# An antibody Fv against a HigA family antidote protein

Our target is a bacterial HigA family addiction module antidote protein: MNLLDYLNWLDANREAFPVKRATKPIPKHPGRVLREEFIDKLGMSQSDLARKLDCRFAKINEILNEKRAITPEFAIQLEALLGLPAETWVSLQAEYDLWRARQRAAG

The starting Fv, with each chain numbered sequentially: VH: EVQLVESGGGLVQPGGSLRLSCAASGFTLSSYWTHWVRQAPGKGLEWVASISPILDTISYADSVKGRFTISADTSKNTAYLQMNSLRAEDTAVYYCARDGKIVYDPSSGTLSRYIDYWGQGTLVTVSS VL: DIQMTQSPSSLSASVGDRVTITCRASQSISNYLAWYQQKPGKAPKLLIYSASSLQSGVPSRFSGSRSGTDFTLTISSLQPEDFATYYCQQDRTKRLTFGQGTKVEIK

Predicted structure:
């Protein structure tokens, strides 16, 4: 016997079986990492960065405002200039894109 | 092998000048941050100045700003510390050091850099 | 600037003892902390980076931990070669700061 007794037991023992759920942090867009860890921390200017990367100011600005993705080709340029591996830049972008796709699917 | 070799230390009178050199081998100095860190006799470590040649970025400790100039000559793979208006409190062993390792921590979303190589140091004595 | 307050200034311990050195930051520095060992007449050597990560070639008796703005270096079983001065260093900003050091003397 019986389903009701079993359900009451589960309810009464809920605290004996804690499920630890990690709050999933919102992944940082790689442009935010670029802004916080290089621009702000080191006092770099966006125009100097654009010049050193041989790209338009608008591209840097859009990346820093999280409006433009970092491509693998650009990640290689960032590695050469800043020292953080291209694989890290690409992984940051992929984690962010996946999080965004999941947000859209959830509704 | 990664090596950093300081030179140019010595005895100098207050108000005098010295230029320290940090010769790098086994890596391209311009691609890394170079720091000068000093240690007065019997005292702790004190950061002095930093340069990244590729990023065109320099910073100084308040205690030396206006008196010391950090620079690099990429063709010689060497960093320099020009020390002017020297004072008795500048007496120390001066180390150059490379900040070369960047580590990303995905759990905190932060980067860290840390000094992975130090030179042997060069002694600067400022005394009458 | 971020002040790093290290304690104790010195300590004496026997071979085999567990030794704990603490470092407190004047503000949050996340995991941006390194520990260095310096032996008399030598340059400092990196032990721990990112608060708790062990540098390659460093014995496993060394460990680091963080609780808020308090950081701890632990030597689980002190050895004769661990006689040295230990420094913490923050890397949160481009203006590096070190703790004042802790001298460890072997009884």
């Amino acid at each position: 016997m019986n389903l009701l007794d079993y359900l009451n037991w589960l309810d009464a023992n809920r605290e004996a079986f804690p499920v630890k759920r990690a709050t999933k942090p919102i992944p940082k867009h790689p442009g935010r990492v670029l802004r916080e860890e290089f621009i702000d921390k080191l006092g770099m200017s966006q125009s100097d960065l654009a010049r050193k990367l041989d790209c338009r100011f608008a591209k840097i600005n859009e990346i820093l405002n999280e409006k433009r993705a970092i491509t693998p080709e650009f990640a290689i340029q960032l590695e050469a200039l800043l020292g953080l591996p291209a694989e890290t830049w690409v992984s940051l972008q992929a984690e962010y894109d996946l999080w965004r796709a999941r947000q859209r699917a959830a509704g | 092998e990664v090596q950093l070799v300081e030179s140019g230390g010595g005895l100098v009178q207050p108000g005098g000048s010295l230029r320290l050199s940090c010769a790098a081998s086994g890596f391209t100095l311009s691609s890394y941050w170079t720091h000068w860190v000093r240690q007065a006799p019997g005292k702790g470590l004190e950061w002095v100045a930093s340069i990244s040649p590729i990023l065109d970025t320099i910073s100084y400790a308040d205690s030396v700003k206006g008196r010391f100039t950090i620079s690099a000559d990429t063709s010689k793979n060497t960093a320099y510390l020009q020390m002017n208006s020297l004072r008795a409190e500048d007496t120390a062993v001066y180390y150059c050091a490379r900040d070369g390792k960047i580590v990303y921590d995905p759990s905190s979303g932060t980067l860290s850099r840390y000094i992975d190589y130090w030179g042997q140091g060069t002694l600067v004595t400022v005394s009458s | 600037d971020i002040q790093m307050t290290q304690s104790p200034s010195s300590l004496s311990a026997s071979v085999g003892d567990r030794v704990t050195i603490t470092c407190r930051a004047s503000q949050s520095i996340s995991n941006y902390l390194a520990w260095y060992q310096q032996k008399p007449g030598k340059a400092p050597k990196l032990l721990i980076y990112s608060a708790s990560s062990l540098q390659s070639g460093v014995p496993s008796r060394f460990s680091g931990s963080r609780s808020g703005t308090d950081f701890t270096l632990t030597i689980s079983s002190l050895q004769p070669e661990d006689f040295a001065t230990y420094y913490c260093q923050q890397d949160r900003t481009k203006r590096l700061t070190f703790g004042q050091g802790t001298k460890v003397e072997i009884k």

All the structures and binding effects here come from computation, not from experiment.

## The light-chain edge and the heavy-chain loops

We begin with two replacements in CDR-L3, light-chain Asp91 to Leu and Lys94 to Arg. The pair is strongly disfavored by the calculation. In the starting design, Asp91 makes a backbone hydrogen bond to target Lys41, and Lys94 rests against target Leu42. The variant has no reliable binding pose, so we cannot read its contacts. Removing an acid beside a target lysine may be costly, but this step cannot separate the two changes. The starting design remains the template, our best design so far.

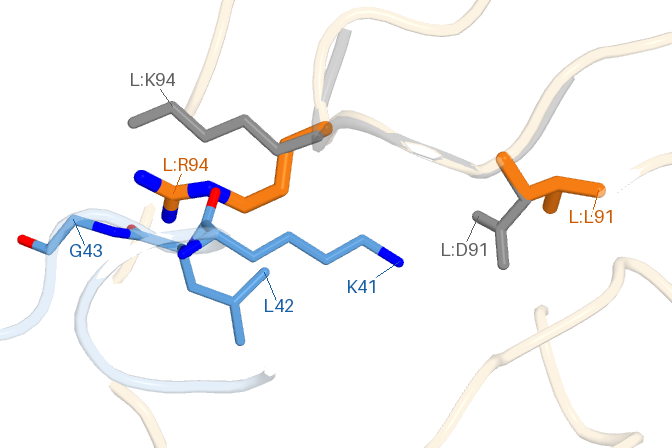
Light-chain Asp91 to Leu and Lys94 to Arg, laid onto the earlier pose near target Lys41, Leu42 and Gly43, with old side chains gray, new ones orange and target residues blue. Throughout, dashed lines are the polar contacts of just the one model drawn; some don't hold up in repeat predictions, and the text doesn't count them.

Now take heavy-chain Leu55 to Met and Leu111 to Trp. The calculation strongly disfavors this combination. Leu55, in CDR-H2, touches target Met44 and Leu81, while Leu111, in CDR-H3, nestles among target Val33, Glu37, Phe38 and Leu84. Tryptophan may be too bulky for that space, though the methionine could contribute, and no dependable pose emerges to tell us.

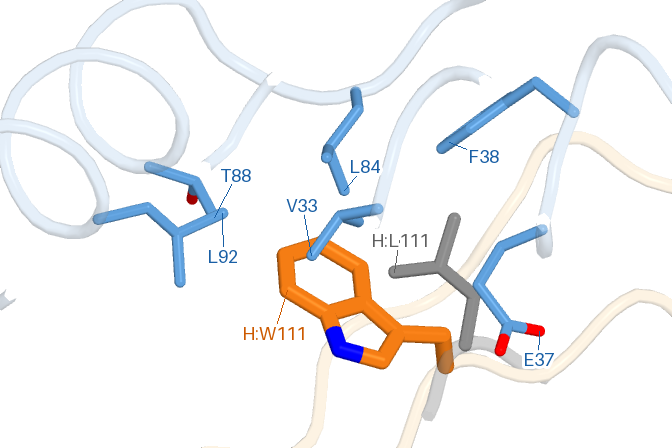
Heavy-chain Leu111 to Trp, with target Val33, Glu37, Phe38, Leu84, Thr88 and Leu92.

Next come heavy-chain Thr110 to Phe and Arg113 to Ser, with light-chain Arg92 to Gln. Together they are heavily disfavored. In the template, Thr110 only grazes target Glu37, and Arg92 only grazes target Lys41. Arg113 sits close to that same lysine, positive beside positive. You might expect removing the arginines to ease repulsion, yet the model can no longer place the antibody with confidence. The old contacts do not explain why.

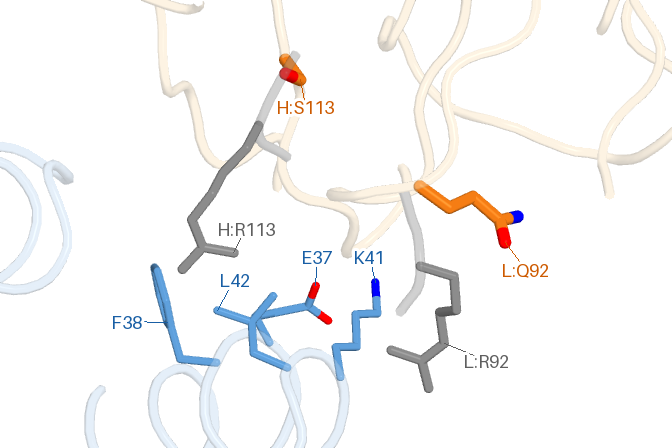
Heavy-chain Arg113 to Ser and light-chain Arg92 to Gln, with target Glu37, Phe38, Lys41 and Leu42.

Our fourth step combines heavy-chain Leu55 to Ile, Asp56 to Tyr and Gly109 to Pro. This set, too, is strongly disfavored. Tyrosine cannot keep the salt bridge from Asp56 to target Lys52. Proline restricts the backbone where Gly109 hydrogen-bonds to target Lys28, and isoleucine reshapes the side chain facing target Met44 and Leu81. Any of these could matter, and the variant's pose is too uncertain to choose among them.

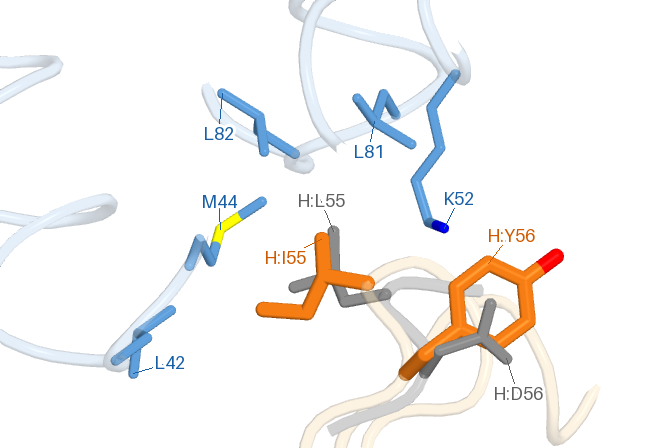
Heavy-chain Leu55 to Ile and Asp56 to Tyr, laid onto the earlier pose near target Leu42, Met44, Lys52, Leu81 and Leu82.

## CDR-H3 and its neighbors

What about heavy-chain Gly109 to Tyr, alone? The calculation is indifferent to it. The backbone hydrogen bond to target Lys28 goes, and the new ring lies against target Leu92 and hydrogen-bonds to target Glu95. The pose also shifts, and heavy-chain Ile102 loses touch with target Gly83. Gains and losses seem to cancel, so the template stays.

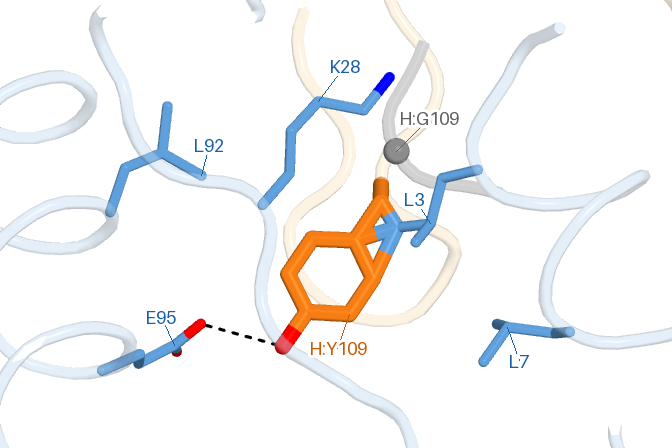
Heavy-chain Gly109 to Tyr, with target Leu3, Leu7, Lys28, Leu92 and Glu95.

We turn to heavy-chain Tyr104 to Phe together with Arg113 to Asn, a pair the calculation disfavors. Tyr104 lies against target Thr88 and Leu92, and phenylalanine keeps its ring while dropping the hydroxyl. Asparagine removes the like charge near target Lys41, but also much of the side chain's reach. Both changes look reasonable on paper, yet the variant finds no trustworthy pose.

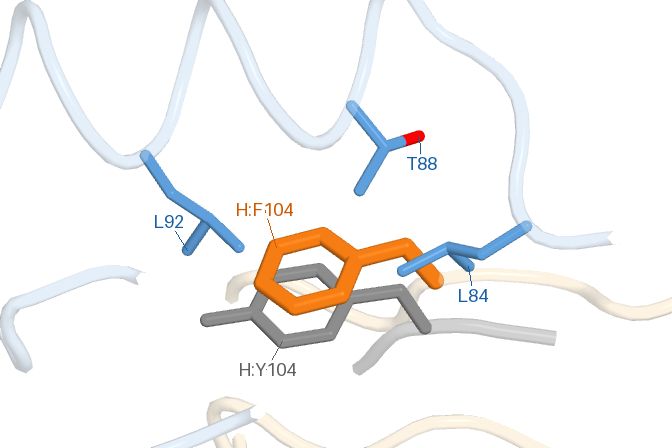
Heavy-chain Tyr104 to Phe, laid onto the earlier pose near target Leu84, Thr88 and Leu92.

Heavy-chain Leu111 to Phe, on its own, is neither favored nor disfavored. The ring keeps target Val33, Glu37 and Leu84 as neighbors and trades Phe38 for Leu92. Heavy-chain Ile102 picks up target Phe38 but leaves Gly83, and heavy-chain Gly109 loses its hydrogen bond to target Lys28. The extra bulk appears to redistribute contacts without a net gain, and we keep leucine.

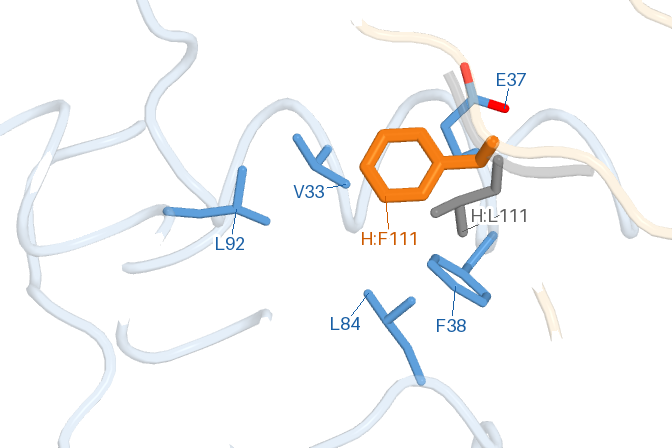
Heavy-chain Leu111 to Phe, with target Val33, Glu37, Phe38, Leu84 and Leu92.

Across in the light chain, we try Thr93 to Glu and Lys94 to Tyr. These are sharply disfavored by the calculation. Thr93 just brushes target Lys41, so glutamate might have offered a partner charge. However, the target's Glu36 and Asp40 are also in this area, and the two replacements make the loop more negative while putting a ring where Lys94 meets target Leu42. Charge or shape could be responsible; no credible pose remains to inspect.

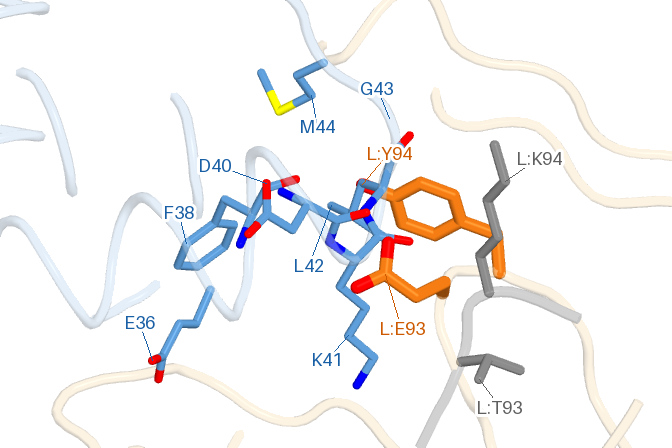
Light-chain Thr93 to Glu and Lys94 to Tyr, laid onto the earlier pose near target Glu36, Phe38, Asp40, Lys41, Leu42, Gly43 and Met44.

Now consider heavy-chain Tyr104 to Phe by itself. It comes out essentially neutral, and the template is unchanged. The ring still meets target Thr88 and Leu92 and now also reaches Val33, so the hydroxyl seems dispensable. This points to Arg113 to Asn, alone or in combination, as the trouble in the earlier pair.

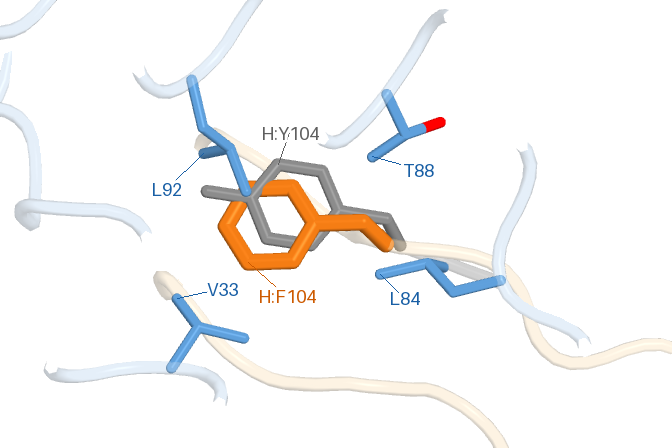
Heavy-chain Tyr104 to Phe, with target Val33, Leu84, Thr88 and Leu92.

The next step joins heavy-chain Tyr104 to Phe with Gly109 to Tyr. The calculation favors the pair, and it becomes the template. Phe104 covers target Leu84 as well as Thr88 and Leu92. Tyr109 spreads across target Pro27, Lys28, Val33 and Leu92, and hydrogen-bonds to the backbone of Lys28. Elsewhere, heavy-chain Ile54 gains a backbone hydrogen bond to target Lys52.

Remember that each replacement was neutral alone. Both rings meet target Leu92, so perhaps removing the hydroxyl at 104 lets them share this largely nonpolar surface.

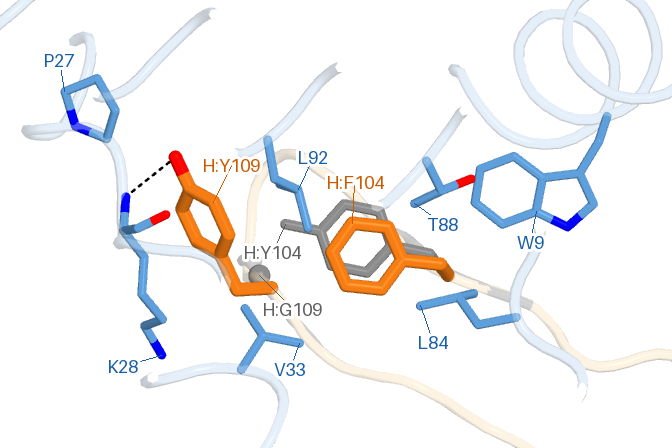
Heavy-chain Tyr104 to Phe and Gly109 to Tyr, with the old binder laid onto the new pose near target Trp9, Pro27, Lys28, Val33, Leu84, Thr88 and Leu92.

On this template we make heavy-chain Ser107 to Asp and Leu111 to Phe. The result is disfavored. Position 107 has no lasting target contact either way. Leu111 now makes backbone hydrogen bonds to target Glu37 and Lys41, and phenylalanine keeps only the one to Glu37, although it adds packing against target Val33 and Trp89. Heavy-chain Ile102 also loses target Gly83. The ring may sit less comfortably in the remodeled loop, but we cannot rule out an effect of the aspartate.

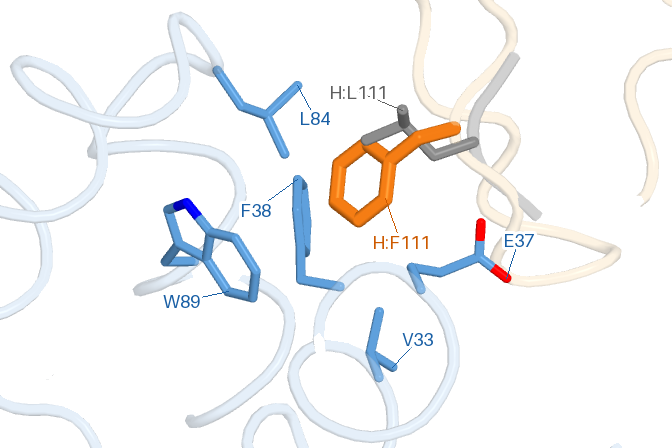
Heavy-chain Leu111 to Phe, with target Val33, Glu37, Phe38, Leu84 and Trp89.

Then we have heavy-chain Leu55 to Phe and Tyr109 to Gly, which the calculation strongly disfavors. Glycine gives up the ring's packing from target Pro27 to Leu92, while phenylalanine brings more bulk toward target Met44 and Leu81. No well-defined pose survives. Since glycine at 109 supported a pose earlier, even alongside Phe104, the ring at 55 probably shares the blame.

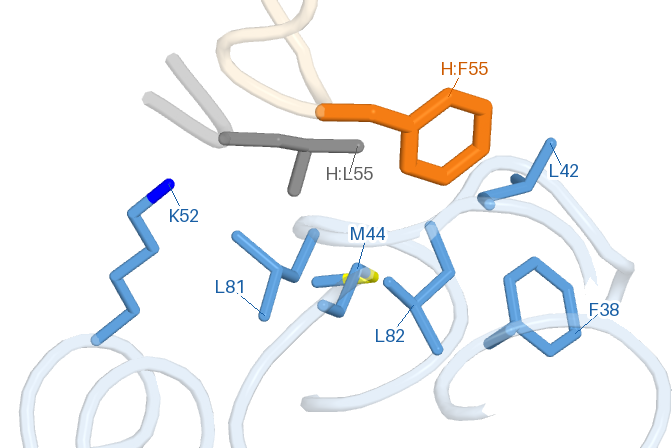
Heavy-chain Leu55 to Phe, with target Phe38, Leu42, Met44, Lys52, Leu81 and Leu82.

## Around the target's Glu37, Lys41 and Leu42

This step brings together heavy-chain Tyr32 to Glu, light-chain Tyr49 to Gln and light-chain Lys94 to Arg. The trio is strongly favored by the calculation, and all three go into the template. Heavy-chain position 32, in CDR-H1, and light-chain position 49, in the framework, make no consistent target contact before or after. Lys94 had been only skimming target Lys41, Leu42 and Gly43, whereas arginine settles against Leu42. Meanwhile, heavy-chain Ile54 loses its hydrogen bond to target Lys52, and heavy-chain Leu55 leaves target Met44.

These contacts hardly account for so large a predicted gain, and no single replacement can claim it. Still, Arg94 is tolerated here, which casts suspicion on Asp91 to Leu in our first step.

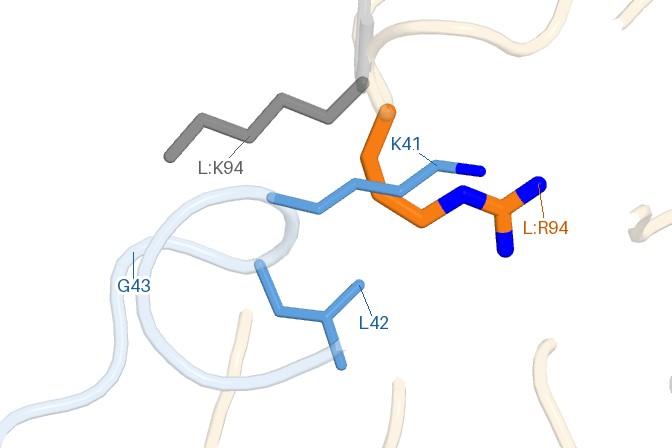
Light-chain Lys94 to Arg, with target Lys41, Leu42 and Gly43.

Back in the heavy chain, we try Tyr109 to Gln, Thr110 to Arg and Leu111 to Tyr. The calculation heavily disfavors them. Glutamine removes the ring lying over target Pro27, Lys28, Val33 and Leu92. Arginine adds charge at a position that scarcely reaches target Glu37, and tyrosine puts a larger, more polar group against target Phe38 and Leu84. With the pose unresolved, lost packing and crowding are only plausible explanations.

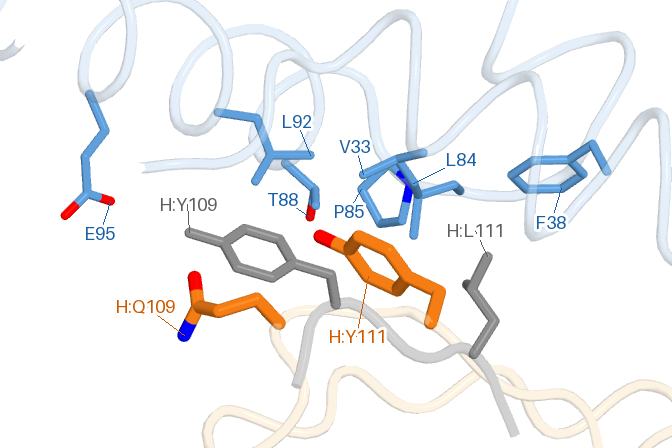
Heavy-chain Tyr109 to Gln and Leu111 to Tyr, laid onto the earlier pose near target Val33, Phe38, Leu84, Pro85, Thr88, Leu92 and Glu95.

Heavy-chain Arg113 to Asn, now tested alone, is disfavored. In this template the arginine still lies near target Lys41, but it also leans on target Leu42. Asparagine holds no stable contact with the target, and although heavy-chain Leu55 regains target Met44, that does not compensate. The long side chain seems to be worth more than its charge costs, which fits both earlier variants that removed it.

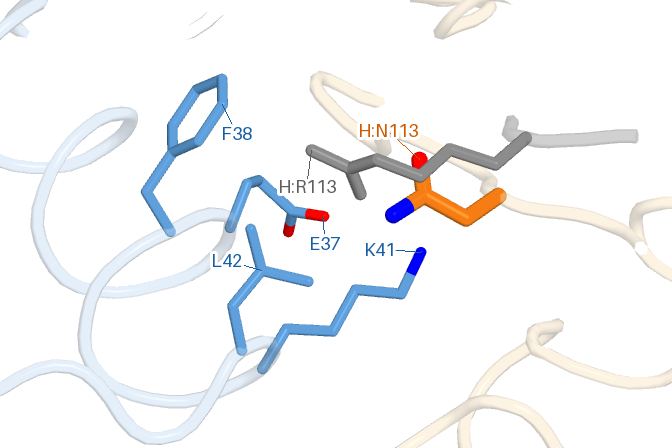
Heavy-chain Arg113 to Asn, with target Glu37, Phe38, Lys41 and Leu42.

Now make heavy-chain Leu111 to Val. This replacement is favored, and we carry it forward. Valine keeps the backbone hydrogen bonds to target Glu37 and Lys41 and the packing against Glu37 and Phe38, but no longer reaches Leu84. The contacts alone do not explain the gain. A compact, beta-branched residue may hold the backbone in a suitable shape, consistent with no aromatic variant here having been favored.

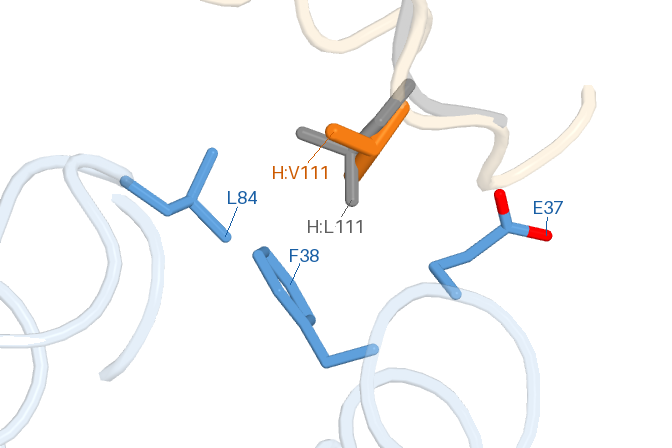
Heavy-chain Leu111 to Val, with target Glu37, Phe38 and Leu84.

## The interface as a whole

That gives us the best design of the run: VH: EVQLVESGGGLVQPGGSLRLSCAASGFTLSSEWTHWVRQAPGKGLEWVASISPILDTISYADSVKGRFTISADTSKNTAYLQMNSLRAEDTAVYYCARDGKIVFDPSSYTVSRYIDYWGQGTLVTVSS VL: DIQMTQSPSSLSASVGDRVTITCRASQSISNYLAWYQQKPGKAPKLLIQSASSLQSGVPSRFSGSRSGTDFTLTISSLQPEDFATYYCQQDRTRRLTFGQGTKVEIK

It carries heavy-chain Glu32, Phe104, Tyr109 and Val111, with light-chain Gln49 and Arg94. The calculation strongly favors it over the start and models its interface with confidence.

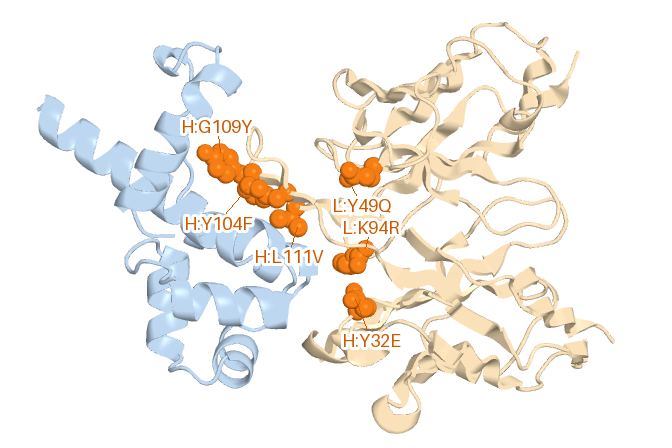
The whole final complex, with the target pale blue, the binder pale orange and side chains that differ from the start as orange spheres.

So what does this target want? The predictions favor a CDR-H3 that covers its nonpolar surface: heavy-chain Phe104 and Tyr109 together around target Leu92, Ile102 against target Phe38, Gly83 and Leu84, and a compact valine at 111 whose backbone bonds to target Glu37 and Lys41.

Around target Lys41, the favored design keeps light-chain Asp91 as a salt-bridge partner and light-chain Tyr32, which also hydrogen-bonds to target Glu37. Target Leu42 is met by heavy-chain Trp33 and two long side chains, heavy-chain Arg113 and light-chain Arg94. In CDR-H2, aliphatic Ile54 and Leu55 cover target Leu81, and the acidic Asp56 pairs with target Lys52.

The predictions argue against shortening heavy-chain Arg113 just because a lysine is nearby. With less certainty, since these changes came in groups, they also discourage bulky rings at heavy-chain 55 and 111, losing the ring at heavy-chain 109, and replacing the aspartates that face the target's lysines.